The target is an HTH arsR-type domain-containing protein from unclassified Flavobacteriales, possibly a single domain of it.

Target sequence: MINKDNRITQTASLLKAIGHPIRVDIILCLSQNRNMTVTELCNTLDVPQPILSLHLGVLRKLNVLAVKKSGKRSIYSVLDISVKQIINIIYHTRISN

Starting antibody Fv, numbered sequentially along each chain: VH: QVQLQQSGDDLVKPGASVKLSCKASGYTFTREKIDWIKQRPGQGLEWIGRINLYLGRIYYNEIFKGKATLTVDISSSTAYIQLSSLSSEDSAVYFCARASNLMNGMDYWGQGTSVTVSS VL: DIQMTQSPASLSASVGETVTITCRTSGDIYGALAWYQQKQGKSPQLLVYNADDLLDGVPSRFSGSGSVTQYTLKISSLQPEDFGNYYCQHSAELPLTFGGGTKVEIK

The predicted pose of the binder on its target:
Amino acid sequence: MINKDNRITQTASLLKAIGHPIRVDIILCLSQNRNMTVTELCNTLDVPQPILSLHLGVLRKLNVLAVKKSGKRSIYSVLDISVKQIINIIYHTRISN
Amino acid sequence: QVQLQQSGDDLVKPGASVKLSCKASGYTFTREKIDWIKQRPGQGLEWIGRINLYLGRIYYNEIFKGKATLTVDISSSTAYIQLSSLSSEDSAVYFCARASNLMNGMDYWGQGTSVTVSS
Amino acid sequence: DIQMTQSPASLSASVGETVTITCRTSGDIYGALAWYQQKQGKSPQLLVYNADDLLDGVPSRFSGSGSVTQYTLKISSLQPEDFGNYYCQHSAELPLTFGGGTKVEIK
Repeated sequence: MINKDNRITQTASLLKAIGHPIRVDIILCLSQNRNMTVTELCNTLDVPQPILSLHLGVLRKLNVLAVKKSGKRSIYSVLDISVKQIINIIYHTRISN
Repeated sequence: QVQLQQSGDDLVKPGASVKLSCKASGYTFTREKIDWIKQRPGQGLEWIGRINLYLGRIYYNEIFKGKATLTVDISSSTAYIQLSSLSSEDSAVYFCARASNLMNGMDYWGQGTSVTVSS
Repeated sequence: DIQMTQSPASLSASVGETVTITCRTSGDIYGALAWYQQKQGKSPQLLVYNADDLLDGVPSRFSGSGSVTQYTLKISSLQPEDFGNYYCQHSAELPLTFGGGTKVEIK
């Protein structure tokens, strides 16, 4: 009935959401390190916590990242394997020079 | 055993340049950060800048831009600071320290290198 | 830039006393605070990270606390080896800044 246009819109929205330098850094970092706390991400990427938390929120709402609670800590990982693969392909094979 | 071994003390003339080294061992050099810190005699600590080896980025405290240049040699696990146009205000002990990705703190420090600028 | 105000600048205390050093910040640092001890002629040594986490090997008489813009280092039952300089430092954003330091002297 509907939904072909809806899938195009959802795909475009996803690509727009991951197309920020900090969000690309987060995805690449979690691809290499798998599971990280907010503190580890902030310190690794040199990003202030309120800014990093904003970007993590965007990626979590779109189901790009998953969060698991362990005590008082939130541990992030990549949930969307397709996004992980797309970002790694672009970064490692298409972006050069 | 994480270690940061700094180069020997230096006596230099005004207007000259000096390059100090910090050799790291006992950890994966390219996955952590190296910060440089200045301490003038009898005074507190000033952050000069950071080499973020994971990101491949260098950050400077604005007051040290033009004075300090941070570089790294990955093959020798060595970080460097070059101080240019030396004056008496540059006479200090210079520390390198590892700023760990795991914590908000510098968990390992070099022994410090004393730079004395004499007229 | 986040500015750090450390107090007192100096204090005199006897062995066995409890002392408290305070660090105030010009903005929220979200617990991104470290405490260091520096003895004369030596490198700083990390005591406390993440505001209240004690580094392994540091005596339990040291403790950190605080949140938002006010942080405290407490040294319970002061020992002879605890005399020296203490500094706070934030890691909330670049540039990093240190407190002005606190000299702890024997009375």

All structures and effects on binding described here are computed from a model's assessment of the interface, and none has been measured.

## Variant 1: heavy L102G, light Y30F

If heavy L102G and light Y30F are introduced into the starting design, binding is predicted to weaken. Heavy L102 in CDR-H3 rests against target E40, whereas glycine only grazes E40 and N43. In CDR-L1, light F30 keeps the tyrosine's contact with target P50. Lost packing and added loop flexibility make the glycine the likelier cause, although the mutations are not separated. The starting design remains the parent.

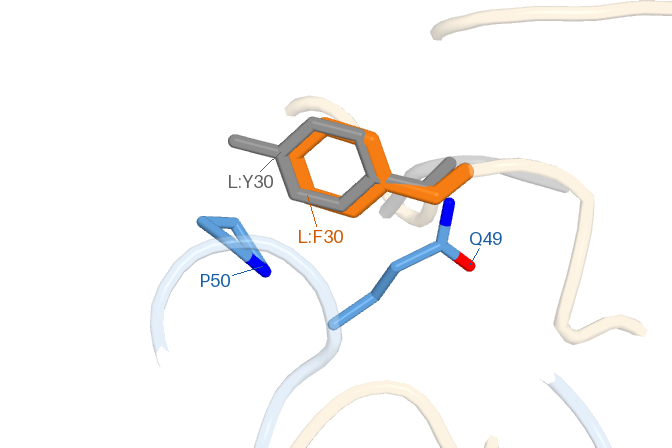
Light Y30F near target Q49 and P50, with the old side chain gray, the new one orange and target residues blue. The close-ups each come from a single predicted structure, whose polar contacts are dashed; a bond that most other predictions lack is treated as absent in the text.

## Variant 2: heavy L55Y, heavy R57H

After heavy L55Y and R57H, the binder shows a large predicted loss in affinity. In the parent, these CDR-H2 residues supply a hydrophobic contact with target L45 and a salt bridge to target D25, respectively. The variant cannot be placed reliably on the target. Tyrosine may be too bulky, and histidine is shorter than arginine and mostly uncharged, so either could be responsible. Neither is kept.

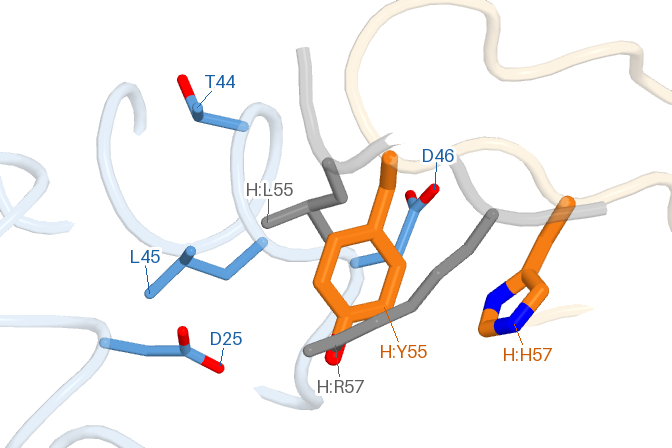
Heavy L55Y and R57H with target D25, T44, L45 and D46.

## Variant 3: heavy N104S

In the modelled complex, heavy N104S is an affinity-enhancing change. The CDR-H3 asparagine makes only marginal contact with target T39 and N43, while serine forms a hydrogen bond to N43. The smaller side chain probably puts its polar group at a better distance from this helix. The variant becomes the parent.

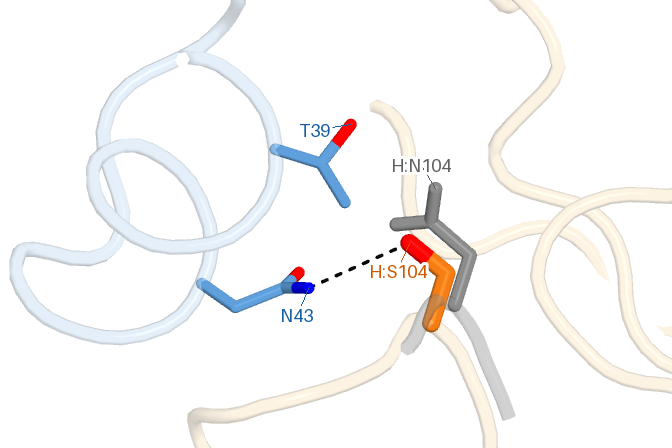
Heavy N104S beside target T39 and N43.

## Variant 4: heavy R57H, light D52W

For the variant with heavy R57H and light D52W, the predicted strength of binding shrinks sharply. No dependable pose emerges. Heavy R57H again removes the arginine that pairs with target D25, while light D52W puts a large ring in CDR-L2, where aspartate only brushes target K72. The recurrence of R57H points to the salt bridge, but tryptophan may contribute. Both are discarded.

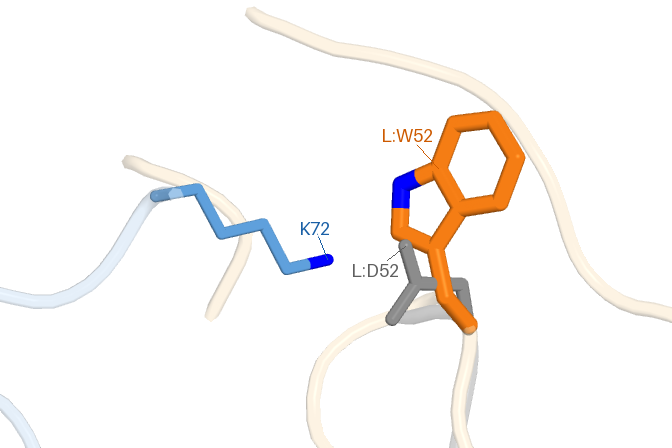
Light D52W near target K72, with the variant superimposed on the parent's pose.

## Variant 5: heavy R57N, light A92L

One would expect the variant with heavy R57N and light A92L to bind far more weakly than the parent. Its placement is also uncertain. Neutral asparagine cannot replace the salt bridge to target D25, and leucine adds bulk in CDR-L3, where light A92 lies at the fringe of target P48 and Q49. Loss of heavy R57 is common to variants 2, 4 and 5, though always alongside another mutation. The parent stands.

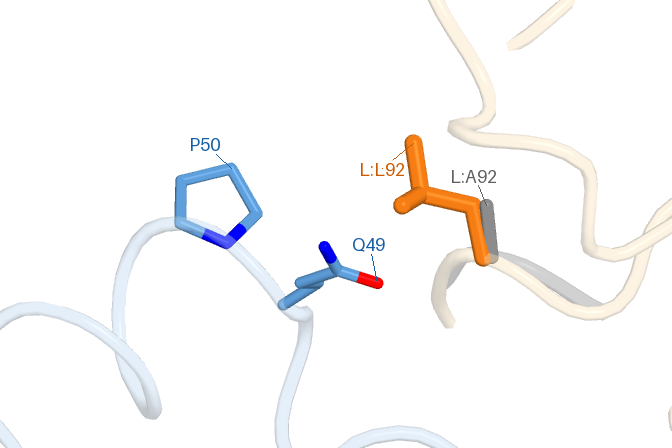
Light A92L near target Q49 and P50, with the variant superimposed on the parent's pose.

## Variant 6: heavy L55T

If heavy L55T is introduced, binding is predicted to weaken greatly. Leucine lies against target L45, whereas threonine contacts target T44 and the antibody adopts a different pose. A shorter, more polar side chain apparently cannot maintain the hydrophobic contact that helps position CDR-H2. Leucine is retained.

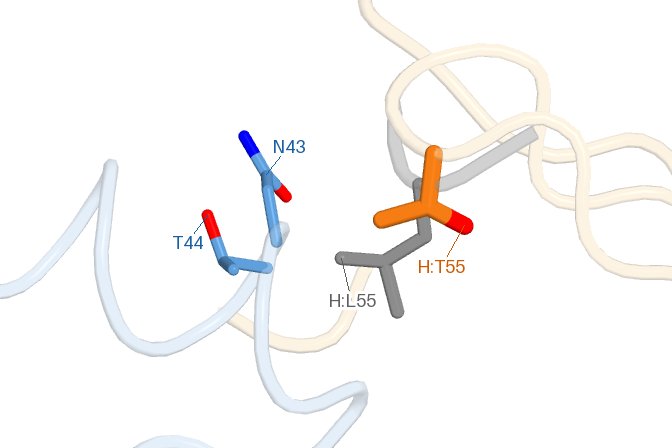
Heavy L55T with target N43 and T44, the parent overlaid on the new pose.

## Variant 7: heavy N101R

After heavy N101R, the binder shows a computed gain in affinity over the parent. Both asparagine and arginine at this CDR-H3 position lie against target T44, so the contacts do not explain the gain. Arginine may offer more packing surface, or its charge may suit a site that includes several acidic residues. The mutation is carried forward.

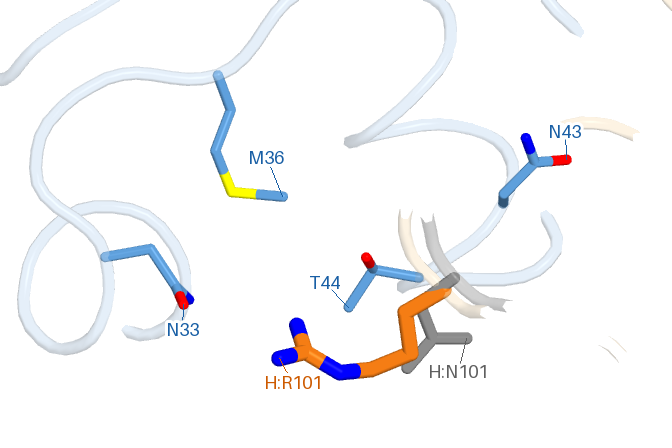
Heavy N101R with target N33, M36, N43 and T44.

## Variant 8: heavy Y54H

Heavy Y54H is predicted to be an affinity-reducing change. The CDR-H2 tyrosine lies against target C29 and T44 and hydrogen bonds to target Q32. Histidine keeps only the T44 contact, probably because its smaller ring cannot span the distance to C29 and Q32. Tyrosine stays.

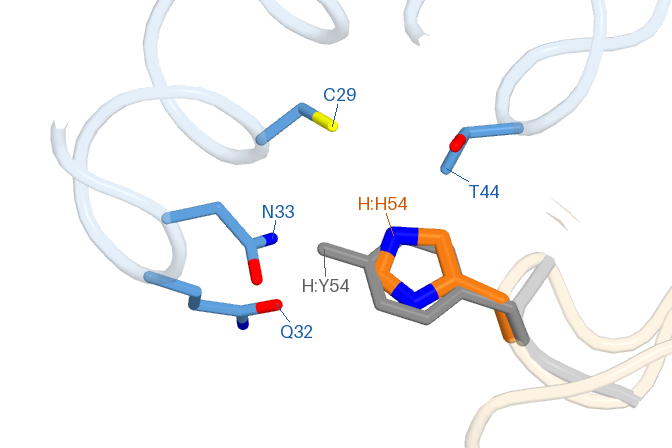
Heavy Y54H with target C29, Q32, N33 and T44.

## Variant 9: heavy S100H, light L94M

For the variant with heavy S100H and light L94M, the predicted strength of binding grows. In CDR-L3, light L94 has no consistent target contact, but the longer, flexible methionine reaches target D46. In CDR-H3, heavy S100 skims target N43, and histidine makes no lasting contact.

Elsewhere, heavy R101 gains a backbone-to-backbone hydrogen bond with target T44, while the hydrogen bonds from heavy R31 to target N33 and from the heavy M103 backbone to target N43 disappear. This suggests a small resettling of the loops. Neither mutation can be credited alone, and both enter the parent.

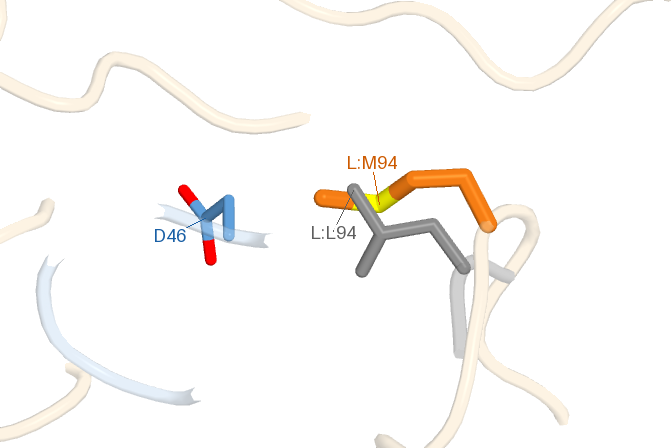
Light L94M beside target D46.

## Variant 10: heavy N52S

One would expect heavy N52S to bind the target much more weakly than the parent. The CDR-H2 asparagine hydrogen bonds to both the backbone of target T44 and target D46, whereas serine is left in faint contact with D46. Heavy Y54 also loses target C29, and heavy L55 picks up a contact with D46. The amide appears to fix the loop's position in a way that a short hydroxyl side chain cannot. Asparagine is retained.

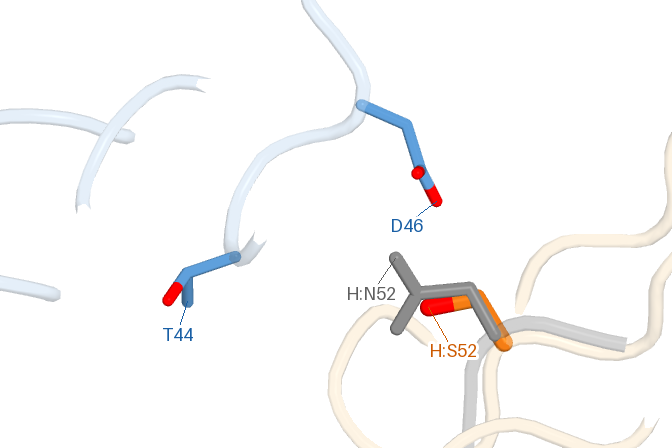
Heavy N52S with target T44 and D46.

## Variant 11: heavy R50Y, heavy R101T

If heavy R50Y and R101T are introduced, modelled binding weakens severely. In CDR-H2, tyrosine touches and hydrogen bonds to target D46, but the salt bridge made by heavy R50 is gone. Heavy T101 preserves the packing and backbone hydrogen bonds with target T44, yet lacks a further hydrogen bond that arginine makes there. Either loss could matter, and both mutations remove positive charge. The parent is unchanged.

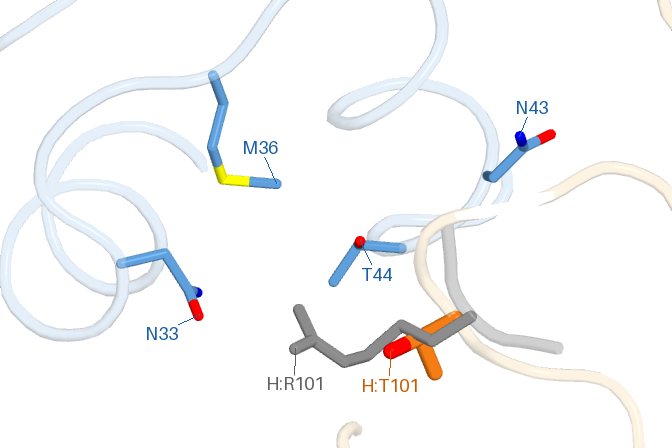
Heavy R101T with target N33, M36, N43 and T44.

## Variant 12: light D53E

After light D53E, the binder shows approximate parity with the parent in predicted affinity. The CDR-L2 aspartate hardly reaches R73 on a target strand, while the longer glutamate forms a salt bridge with it. An ion pair at the edge of the interface may gain little over hydration of the separate charges. The mutation is not adopted.

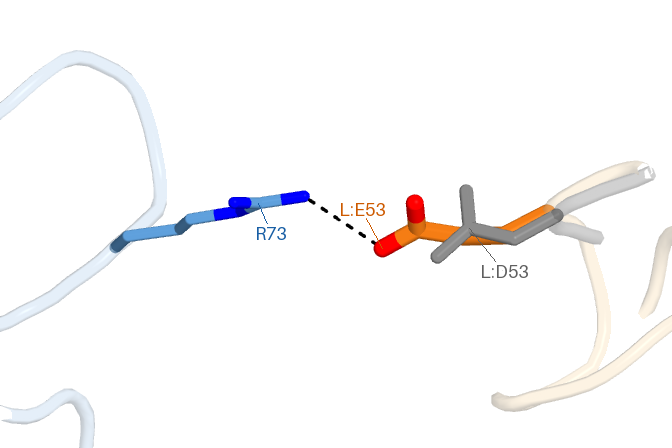
Light D53E beside target R73.

## Variant 13: heavy R101Y, light E93V

In the computed complex, heavy R101Y with light E93V is a strongly affinity-reducing change. Tyrosine still lies against target T44 but makes none of the arginine's hydrogen bonds to it. In CDR-L3, valine settles against target P48, which glutamate only grazes. The bonds from heavy R31 to target N33 and from the heavy M103 backbone to target N43 return, but do not compensate. Lost hydrogen bonding to T44 is a plausible cause, although valine is not tested separately. Neither mutation is kept.

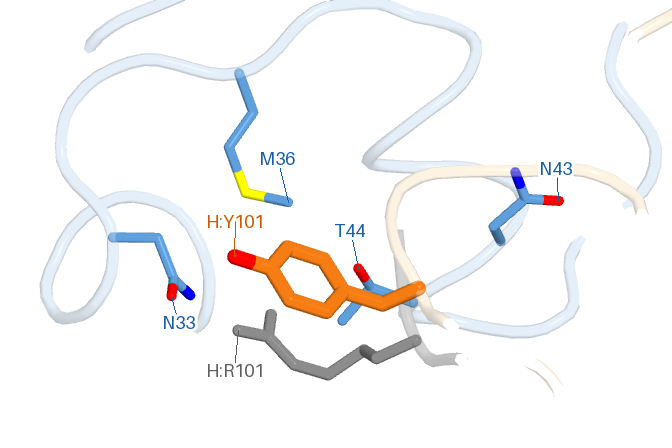
Heavy R101Y with target N33, M36, N43 and T44.

## Variant 14: light M94P

For light M94P, the predicted strength of binding falls steeply. Methionine rests against target D46, whereas proline has no persistent contact with the target. Leucine also lacks this contact in earlier parents, so the size of the loss may additionally reflect proline's constraint on the CDR-L3 backbone. Methionine remains.

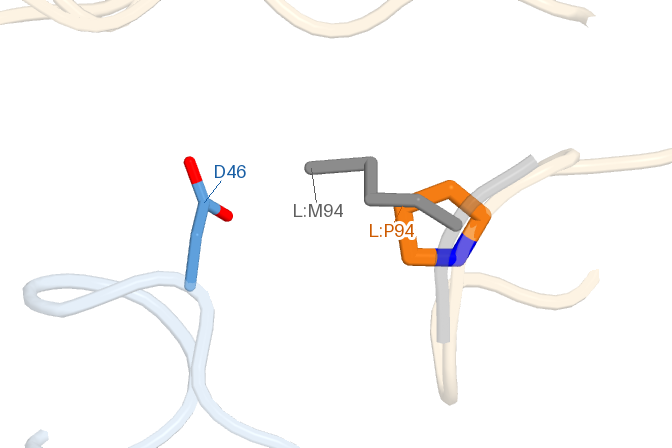
Light M94P near target D46.

## Variant 15: heavy R50N, heavy R101K

One would expect the variant with heavy R50N and R101K to bind far more weakly than the parent. The model finds no reliable arrangement for the complex. Asparagine lacks the charge that pairs heavy R50 with target D46. Lysine retains the charge of heavy R101 but not its guanidinium group, which may matter for bonding to target T44. The effects cannot be separated, and both arginines stay.

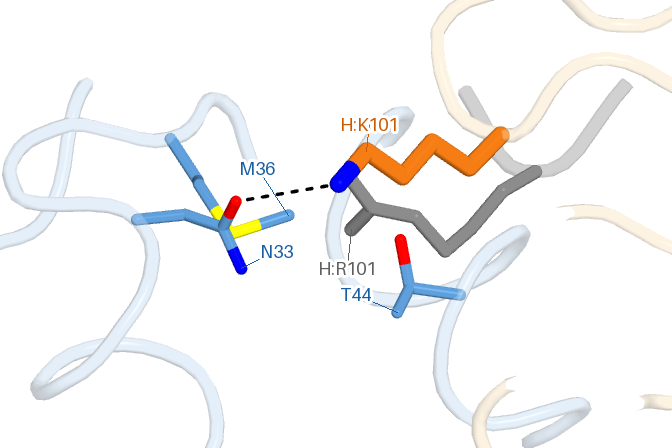
Heavy R101K with target N33, M36 and T44.

## Variant 16: heavy K33Y, light A92L

If heavy K33Y and light A92L are introduced, binding is predicted to weaken greatly. In the parent, heavy K33 in CDR-H1 forms a salt bridge with target D46 and a hydrogen bond to the backbone of target N43, while light A92 just brushes target P48. The variant has no well-supported pose. Replacing the lysine with a neutral ring is a likely cause, but light A92L also occurs in variant 5 and may itself be harmful. Both are dropped.

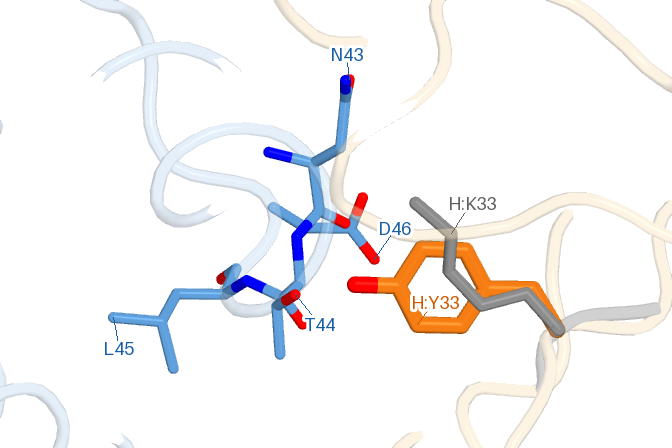
Heavy K33Y with target N43, T44, L45 and D46, the variant superimposed on the parent's pose.

## Variant 17: heavy L55I

After heavy L55I, the binder's computed affinity is about equal to the parent's. Isoleucine preserves the contact with target L45, and heavy R31 regains its hydrogen bond to target N33. Isoleucine and threonine both branch next to the backbone, so the contrast with variant 6 suggests that hydrophobic bulk matters more here than exact shape. The parent keeps leucine.

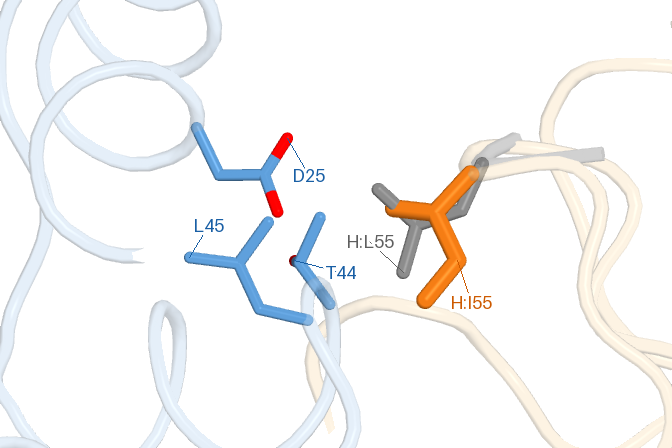
Heavy L55I with target D25, T44 and L45.

## Variant 18: heavy R50E

Heavy R50E is predicted to be a strongly affinity-reducing change. It replaces the arginine that pairs with target D46 with a probably repulsive negative charge, and the pose is no longer well defined. This single mutation shows that the position matters by itself. Together with the tyrosine and asparagine variants, it suggests a need for positive charge. Arginine is retained.

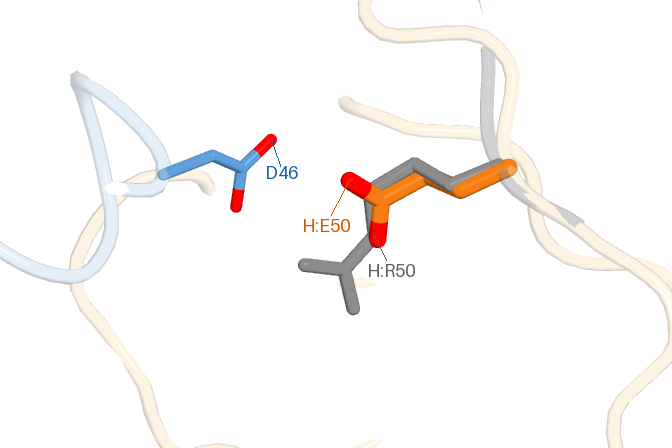
Heavy R50E near target D46, with the variant superimposed on the parent's pose.

## Final design and target preferences

The best design is variant 9, which carries heavy S100H, N101R and N104S and light L94M. It is predicted to bind far better than the starting design, with a confidently modelled interface.

Final sequence: VH: QVQLQQSGDDLVKPGASVKLSCKASGYTFTREKIDWIKQRPGQGLEWIGRINLYLGRIYYNEIFKGKATLTVDISSSTAYIQLSSLSSEDSAVYFCARAHRLMSGMDYWGQGTSVTVSS VL: DIQMTQSPASLSASVGETVTITCRTSGDIYGALAWYQQKQGKSPQLLVYNADDLLDGVPSRFSGSGSVTQYTLKISSLQPEDFGNYYCQHSAEMPLTFGGGTKVEIK

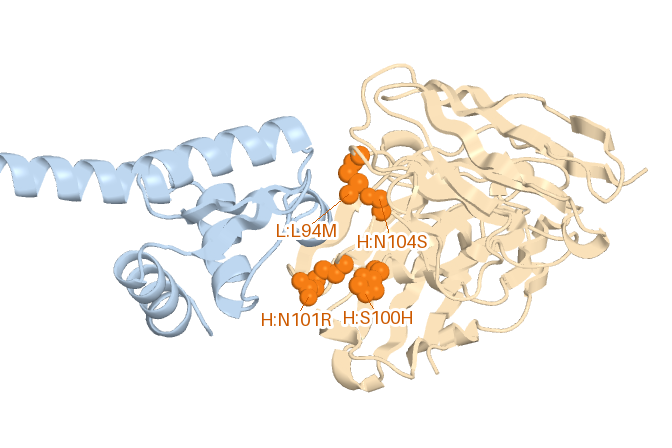
The final complex, with the target pale blue, the binder pale orange and side chains that differ from the start as orange spheres.

The predictions favor a binder centered on target N43 to D46. The loop residue D46 is met by positive charges at heavy K33 and R50, an amide at heavy N52, and packing from heavy Y59 and light M94. Beside it, target T44 favors arginine at heavy 101, and target N43 favors a small hydrogen-bonding serine at heavy 104.

Around this core, the models prefer leucine or isoleucine at heavy 55 against target L45, and tyrosine at heavy 54 to reach target C29 and Q32. Arginine at heavy 57 opposite target D25 and leucine at heavy 102 against target E40 also appear valuable, though that evidence, like the evidence for heavy K33, comes only from paired mutations. Light Y30 covers target Q49 and P50.

The predictions disfavor neutralizing or reversing the charges facing target D46 and D25, shortening heavy N52 or Y54, and placing threonine at heavy 55 or proline at light 94. Added peripheral contacts, such as a salt bridge to target R73, bring no clear predicted gain, so the priority is to preserve the charge pairing, hydrogen bonds and packing around target N43 to D46.